The target is a bacterial thioredoxin, a thiol reductase: MPMMSLLKYLEGRMSSIKIIHCTSSSCGVCTSLTPKLSKLSEGLGIDYEEVDVTVSNSEAIKYRVLSAPTILLMVEGKEYLRENGYISLDKFKDKILRVKSLMDE

The starting binder is a nanobody (VHH): QVQLVESGGGLVQPGGSLRLSCVDSRSISNIYSGNWYRQAPGKERELVAALYSGQPAQYADSVKGRFTISRDNAKNTVYLQMRDLKPEDTAVYYCNLKELGDGYNGPWGQGTQVTVSS

In silico complex, binder last:
């Protein structure tokens, strides 16, 4: 990380890695997770997207989600992490960092 | 090209059982996820069962308690055991198997027909 310019590194990271938060209208926990995930994604310089799978059957099928909350880490459109139910954001962050280290040159 | 083969469907009376199989002919690999979908005529395709490595199996409410998803990595196969079948379970059933790092749904297979009628 320190061996690259911060701007170049952040641009590369933001274009290749995304958190997807799959929510539902009946998911009370999802409301409290959204600001925490948004803060996490901002701090890591990665994209964040929220998808309500009760409104969109096509998104539920695409992400293969039967229940909320479900959090995905996508890298260049490919799924690398998936968490459902009770989610430890500290452990999820550690997993993201591990995935990113395996992908860096 | 990836070839998913669903099998084990058929005609069965209400209350009956069927076991569906999903085999992927790709190179040997570890199955990260196995999923079963179904589509009845005139209806949208729906996810009915999902299994991910390291997590408990998940089911749609309409089949919970009656369907069981399982896998056999040595055979590159995922199963759907269906019990207490009802007429509303009548549909074509499709599977999907993915390795870690697959980020999109591939093409659908041919599916296997399940018909539940008296």
């Amino acid at each position: 990380m320190p061996m690259m310019s911060l701007l170049k590194y952040l641009e590369g990271r933001m274009s290749s890695i995304k958190i997807i938060h799959c929510t539902s209208s009946s998911c009370g926990v999802c409301t409290s997770l959204t600001p925490k995930l948004s803060k996490l994604s901002e701090g890591l310089g990665i994209d964040y997207e929220e998808v309500d799978v009760t409104v969109s059957n096509s998104e539920a099928i695409k992400y293969r989600v039967l229940s909320a909350p479900t959090i995905l880490l996508m890298v260049e459109g490919k799924e690398y992490l998936r968490e459902n139910g009770y989610i430890s954001l500290d452990k999820f962050k550690d997993k993201i960092l591990r995935v990113k280290s395996l992908m860096d040159e | 090209q990836v070839q998913l083969v669903e099998s084990g469907g058929g005609l069965v009376q209400p209350g009956g059982s069927l076991r569906l199989s999903c085999v992927d002919s790709r190179s040997i690999s570890n199955i990260y996820s196995g999923n079963w979908y179904r589509q009845a005529p005139g209806k949208e395709r729906e996810l009915v069962a999902a299994l991910y490595s390291g997590q408990p199996a998940q089911y749609a409410d309409s089949v919970k308690g009656r369907f069981t998803i399982s896998r056999d990595n040595a055979k590159n196969t995922v199963y759907l055991q269906m019990r207490d079948l009802k007429p509303e379970d009548t549909a074509v059933y499709y599977c999907n198997l993915k390795e870690l790092g697959d980020g999109y749904n591939g093409p659908w297979g041919q599916g296997t027909q399940v018909t539940v009628s008296s």

The site spans target N57, A60 and I61 on a helix, R64 to S67 in a loop, T70 and K78 to E83 in strands, and N84 and G85 in another loop. Numbering is sequential along each chain and follows no antibody scheme. All structures and effects on binding here are computed predictions, not measurements.

At the start, the binder's framework meets target N57 and I61 through Y37, E44, R45 and W108, while its L47 lies over target R64 to L66. Binder S33, N35, Y52 and K98 surround target R64, and binder Q58 reaches target L66 and S67. Binder Y32, Y52, Q55, L100 and G101 line the target strand from E79 to R82. Each step mutates the reference, meaning the best binder so far, and is judged against it.

## Step 1: G101L/D102Q/G103F

The CDR3 mutations G101L/D102Q/G103F are computed to be strongly unfavorable. In the reference, G101 shares a backbone hydrogen bond with target E79, while D102 and G103 only graze the area around target K78. The variant has no reliable pose. Replacing both glycines with bulky residues may restrict the loop, though this step cannot separate the mutations.

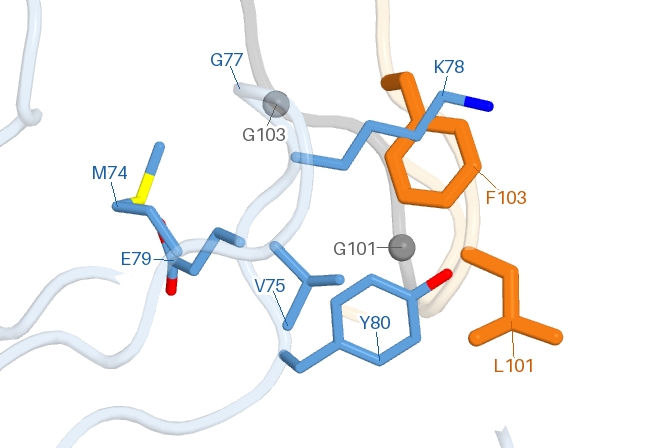
G101L and G103F laid onto the reference pose near target K78, E79 and Y80, with old side chains gray, new ones orange and target residues blue. These views use one predicted model apiece and draw its polar contacts as dashes; only those that persist from model to model count as bonds in the text.

## Step 2: G101L

G101L alone is also computed to be strongly unfavorable. The binder can no longer be placed with confidence, so this mutation would suffice to account for step 1. Leucine may fit poorly where the loop's backbone pairs with target E79. The starting design remains the reference.

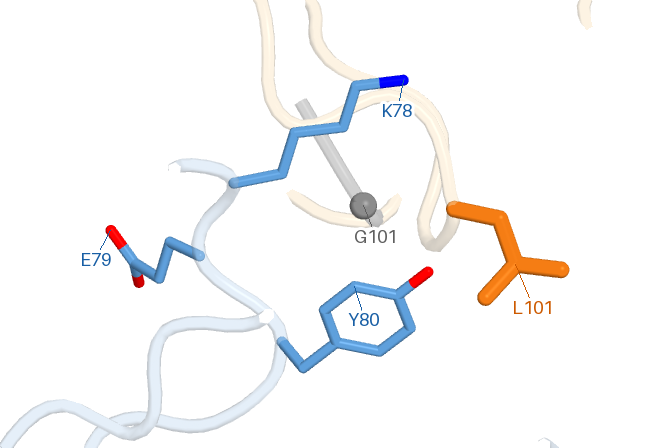
G101L beside target K78, E79 and Y80.

## Step 3: Y52T

In CDR2, Y52T is computed to be favorable and becomes the reference. The tyrosine rests against target R82 and hydrogen bonds to it and to the backbone of target R64. Threonine bonds to R64, as binder N35 now does too. Binder K98 draws away from that arginine, and binder L47 loses contact with target V65. A smaller polar side chain may sit more comfortably between the target's arginines, and separating like charges could also help.

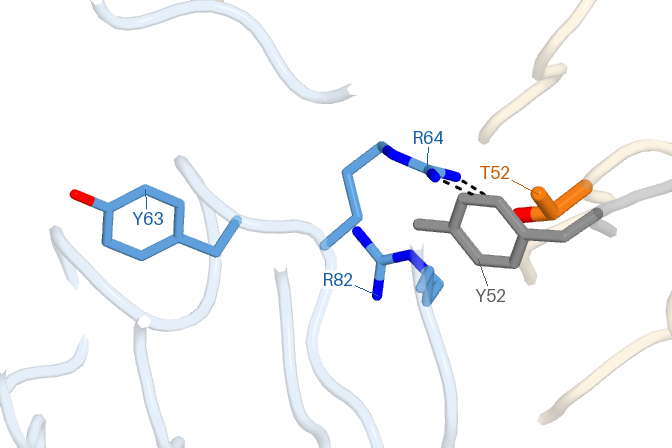
Y52T among target Y63, R64 and R82.

## Step 4: S33V/D102N

S33V/D102N, in CDR1 and CDR3, is computed to be unfavorable by a wide margin. In the reference, S33 now only brushes target R64, as D102 does target K78, yet the variant finds no dependable pose. Such light contacts do not explain the result, and neither mutation is kept.

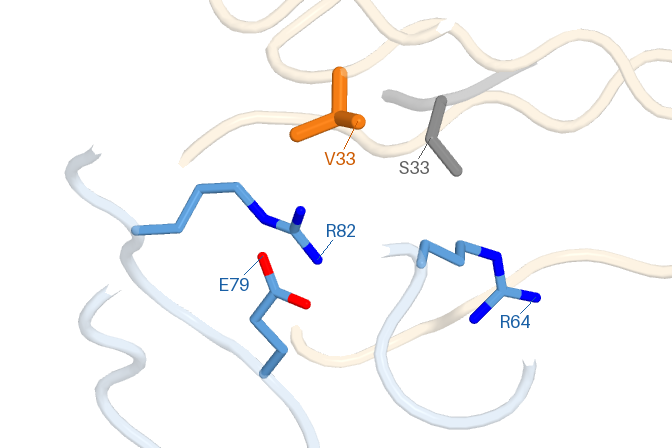
S33V near target R64, E79 and R82.

## Step 5: A50N/Y59I

The CDR2 pair A50N/Y59I is computed to be favorable and is carried forward with Y52T. Both positions remain in marginal contact with target L66, and position 50, already close to target R64, now also grazes R82.

The clearer changes lie elsewhere. Binder P56 settles against target N84 and gains a backbone hydrogen bond to it, and binder L47 recovers target V65. Meanwhile binder N35 and T52 give up their hydrogen bonds to target R64. The benefit may come from a reseating of CDR2, which cannot be assigned to either mutation alone.

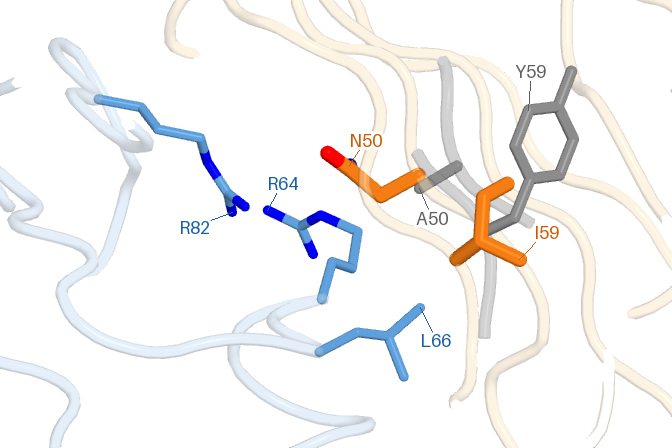
A50N/Y59I with target R64, L66 and R82.

## Step 6: Y32A

Y32A, in CDR1, is computed to be strongly unfavorable. The reference tyrosine lies against target E79 and hydrogen bonds both to that residue and to the backbone of target R82. Alanine has neither the ring nor the hydroxyl, and no credible pose remains. This suggests that Y32 anchors the binder on the target strand.

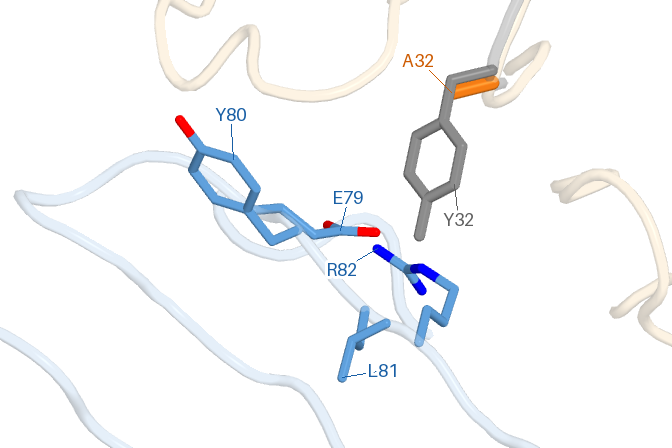
Y32A facing target E79, Y80, L81 and R82.

## Step 7: N35K/T52K

Adding lysines to CDR1 and CDR2 with N35K/T52K is computed to be highly unfavorable. In the reference, N35 leans on target R64 and T52 on target R82. The variant's placement is uncertain, but each mutation would put a long, positive side chain beside an arginine, so repulsion and crowding are plausible causes.

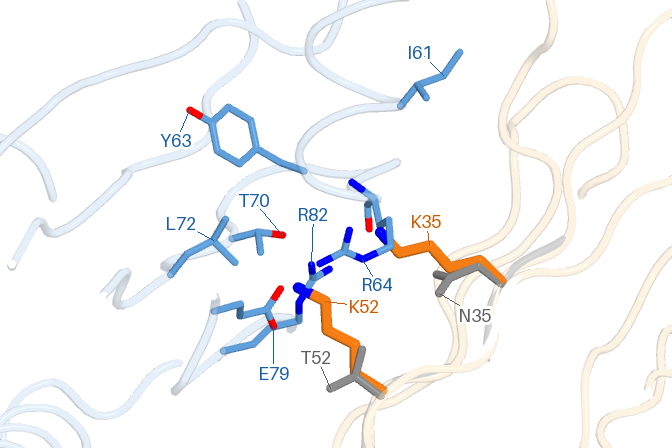
N35K/T52K laid onto the reference pose, with target residues including Y63, R64, E79 and R82.

## Step 8: S33Y/G101F

S33Y/G101F is computed to be strongly unfavorable. Aromatic rings replace a serine at the edge of target R64 and the glycine paired with target E79, leaving no trustworthy model of the complex. Phenylalanine may cause the same difficulty as leucine at 101, so the effect of S33Y is unresolved.

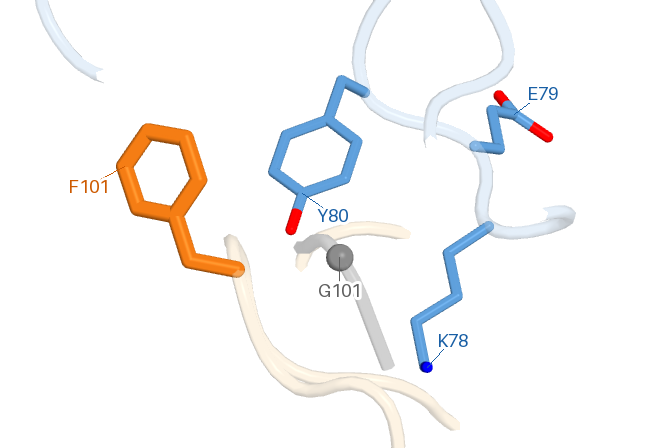
G101F laid onto the reference pose beside target K78, E79 and Y80.

## Step 9: Y32H/G101I

Together, the mutations Y32H/G101I are computed to be strongly unfavorable. Both original residues hydrogen bond to target E79, and the variant has no well-defined pose. Histidine may be too short to span E79 and R82 of the target as tyrosine does, while branched isoleucine may constrain CDR3. Either could be responsible.

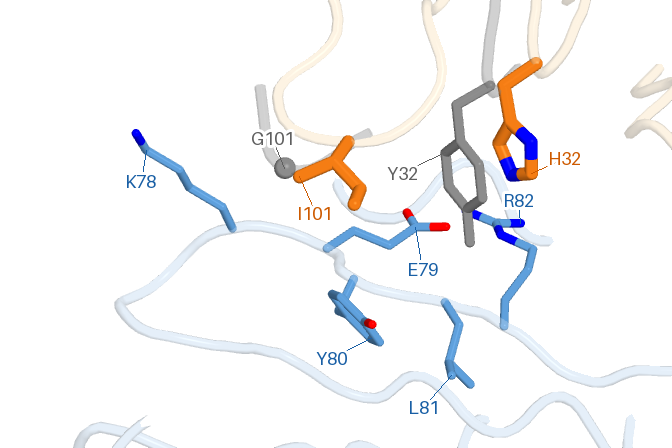
Y32H/G101I along target K78 to R82.

## Step 10: N35K/N50Q/P56V

The combination N35K/N50Q/P56V is computed to be very unfavorable. It alters the contact of N35 with target R64, lengthens the lightly engaged N50, and removes the proline that meets target N84. There is no reliable pose from which to read new contacts. N35K recurs from step 7, which is consistent with charge repulsion, but losing the proline's rigidity could matter as well.

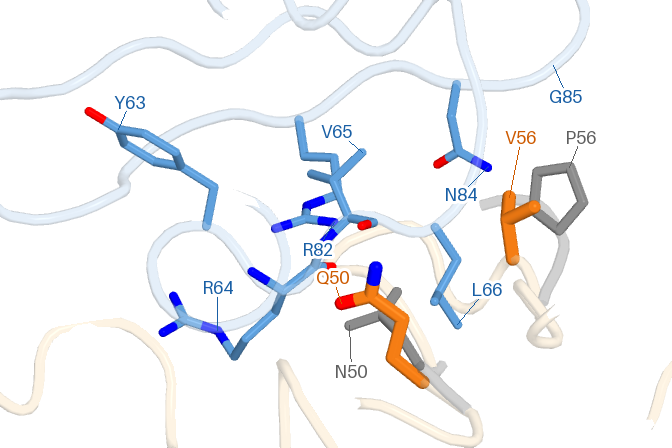
N50Q and P56V laid onto the reference pose near target R64, L66, R82 and N84.

## Step 11: K98S/G101E

In CDR3, K98S/G101E is computed to be roughly neutral, and the reference stands. Serine removes a positive charge near target R64 but gives up most of the lysine's packing there. E101 loses the backbone bond to target E79 and only skims target K78. A gain and a loss may cancel, or both effects may be small. Glycine at 101 is therefore replaceable in at least this setting.

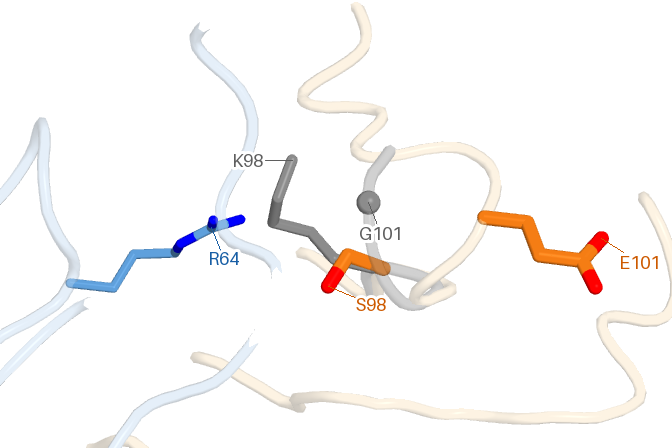
K98S/G101E with target R64, the reference binder laid onto the new pose.

## Step 12: G103E

G103E is computed to be unfavorable. This CDR3 glycine hardly reaches target K78, whereas glutamate lies against it. An added contact between opposite charges looks attractive, so the contacts do not explain the outcome. Lost loop flexibility is one possible cost.

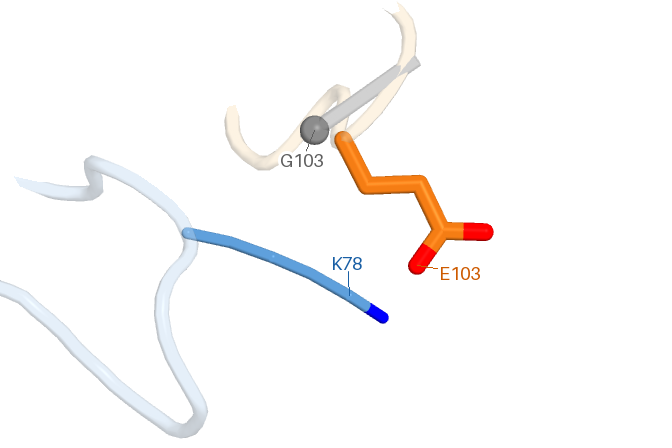
G103E next to target K78.

## Step 13: N50S/Q55E/G101S

N50S/Q55E/G101S is computed to be strongly unfavorable. In CDR2, N50 makes little contact, but Q55 runs along target R82, E83 and N84 and hydrogen bonds to the backbone at R82 and N84. Glutamate lacks the amide's donor and would bring a negative charge near target E83. That is a plausible cause, although G101S could also disturb the pairing with target E79, and the pose is too uncertain to tell.

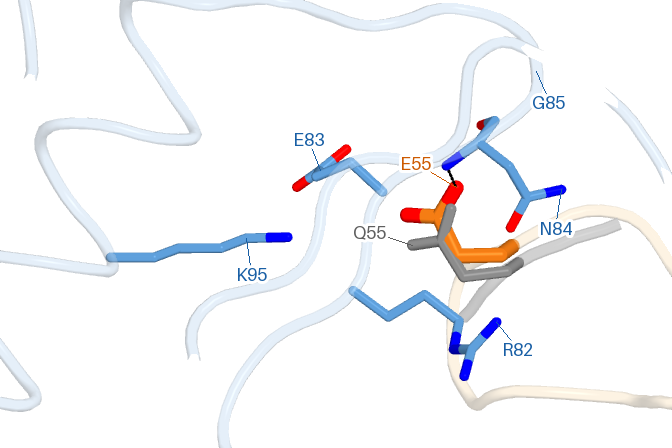
Q55E near target R82, E83, N84, G85 and K95.

## Step 14: Y32G/S33W/I59W

Across CDR1 and CDR2, Y32G/S33W/I59W is computed to be highly unfavorable. The tyrosine bridging target E79 and R82 disappears, and tryptophans replace residues that just reach target R64 and L66. No convincing pose emerges. Given step 6, the loss of Y32 is probably enough, so little can be concluded about the tryptophans.

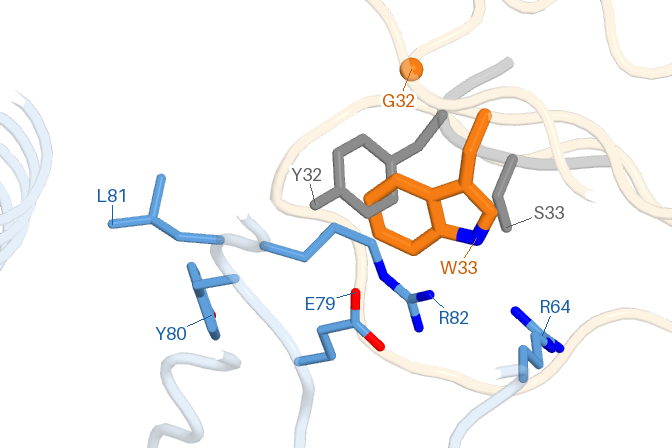
Y32G and S33W with target R64 and E79 to R82.

## Step 15: T52Y/I59Y/D102E

T52Y/I59Y/D102E, which restores two starting tyrosines and lengthens a CDR3 acid, is computed to be unfavorable. Where T52 simply rests on target R82, Y52 also hydrogen bonds to it and contacts target R64, and binder N50 gains a bond to the R64 backbone. Positions 59 and 102 stay peripheral.

However, binder Q55 loses its packing against target R82 and E83 and its bond to the backbone of target N84. The larger residue at 52 may gain contacts at the expense of Q55, a reading that agrees with the preference for threonine in step 3.

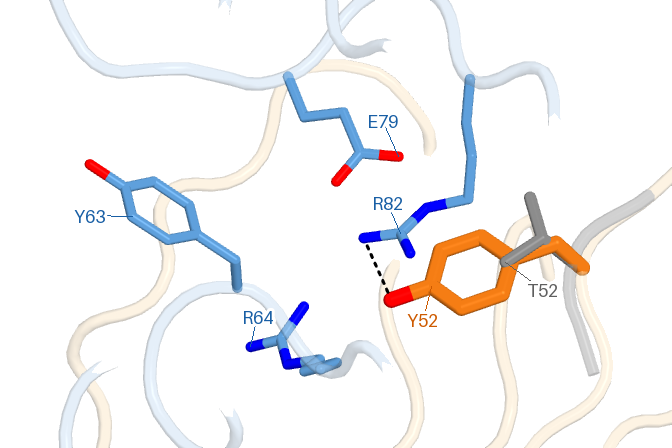
T52Y among target Y63, R64, E79 and R82.

## Step 16: I59L/K98R/L100I

The conservative set I59L/K98R/L100I is computed to be favorable and becomes the reference. L59 still only grazes target L66. In CDR3, R98 lies against target R64 as lysine does, despite the like charge, and I100 keeps the contact with target Y80. Binder A60 loses its packing against target L66. A subtly better fit is possible, but the contacts show no clear reason for the gain.

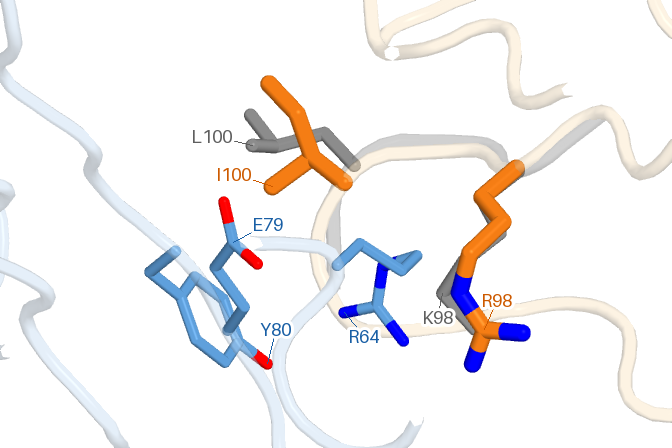
K98R and L100I with target R64, E79 and Y80.

## Step 17: N35H/L59F/R98F

N35H/L59F/R98F is computed to be strongly unfavorable and is not kept. H35 retains contact with target R64 and adds a hydrogen bond, F98 meets the same arginine without a like charge, and binder N50 bonds to its backbone. F59 stays at the fringe of target L66. The visible loss is the backbone bond from binder P56 to target N84. The new rings may shift CDR2, but the contacts do not account for so large a penalty.

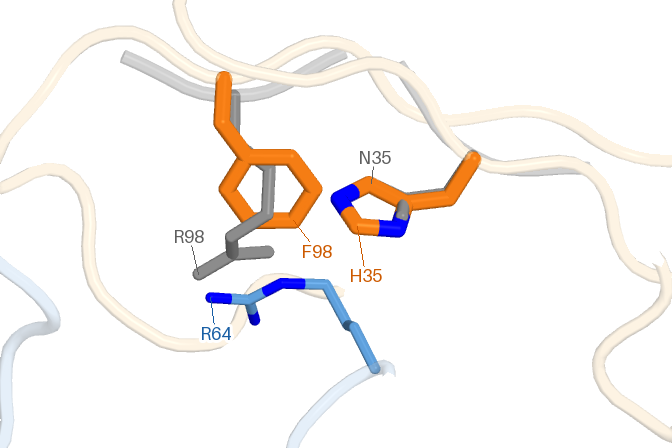
N35H and R98F around target R64.

## The resulting design

The best design is the reference from step 16. It carries A50N/Y52T/Y59L/K98R/L100I, is computed to be much more favorable than the start, and has a confidently predicted interface.

Its sequence is: QVQLVESGGGLVQPGGSLRLSCVDSRSISNIYSGNWYRQAPGKERELVANLTSGQPAQLADSVKGRFTISRDNAKNTVYLQMRDLKPEDTAVYYCNLREIGDGYNGPWGQGTQVTVSS

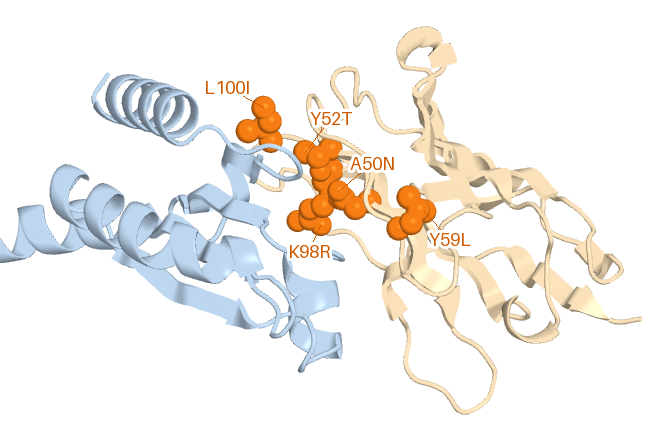
The whole final complex, with the target pale blue, the binder pale orange and side chains that differ from the start as orange spheres.

The predictions favor a binder that follows the target from E79 to N84 with hydrogen bonds to its backbone. Tyrosine at binder position 32 has the clearest support as an anchor. Glycine at 101 pairs with target E79, and an aliphatic residue at 100 covers target Y80. Binder Q55 and P56 supply a neutral amide and a rigid backbone along target R82 to N84, though neither is tested alone.

Around target R64 and R82, the favored designs use compact, neutral polar residues: threonine in preference to tyrosine at 52, with asparagines at 35 and 50. Lysine or arginine is tolerated at 98. Binder Q58 hydrogen bonds to target L66, S67 and T70, while the framework provides hydrophobic cover for target I61 and R64 to L66 through Y37 and L47, and polar partners for target N57 through E44 and the R45 backbone. These binder residues are never mutated, so their roles rest on the modelled structure.

The predictions argue against shrinking Y32, placing large hydrophobic residues at 101, or introducing glutamate at 103. Lysines at 35 and 52, larger residues at 33, glutamate at 55, and rings at 35 and 98 also warrant caution, although they appear only in combinations. Extra contacts and apparent charge matches are poor guides by themselves here, and the favored designs keep the hydrogen bonds along the target strand and into N84.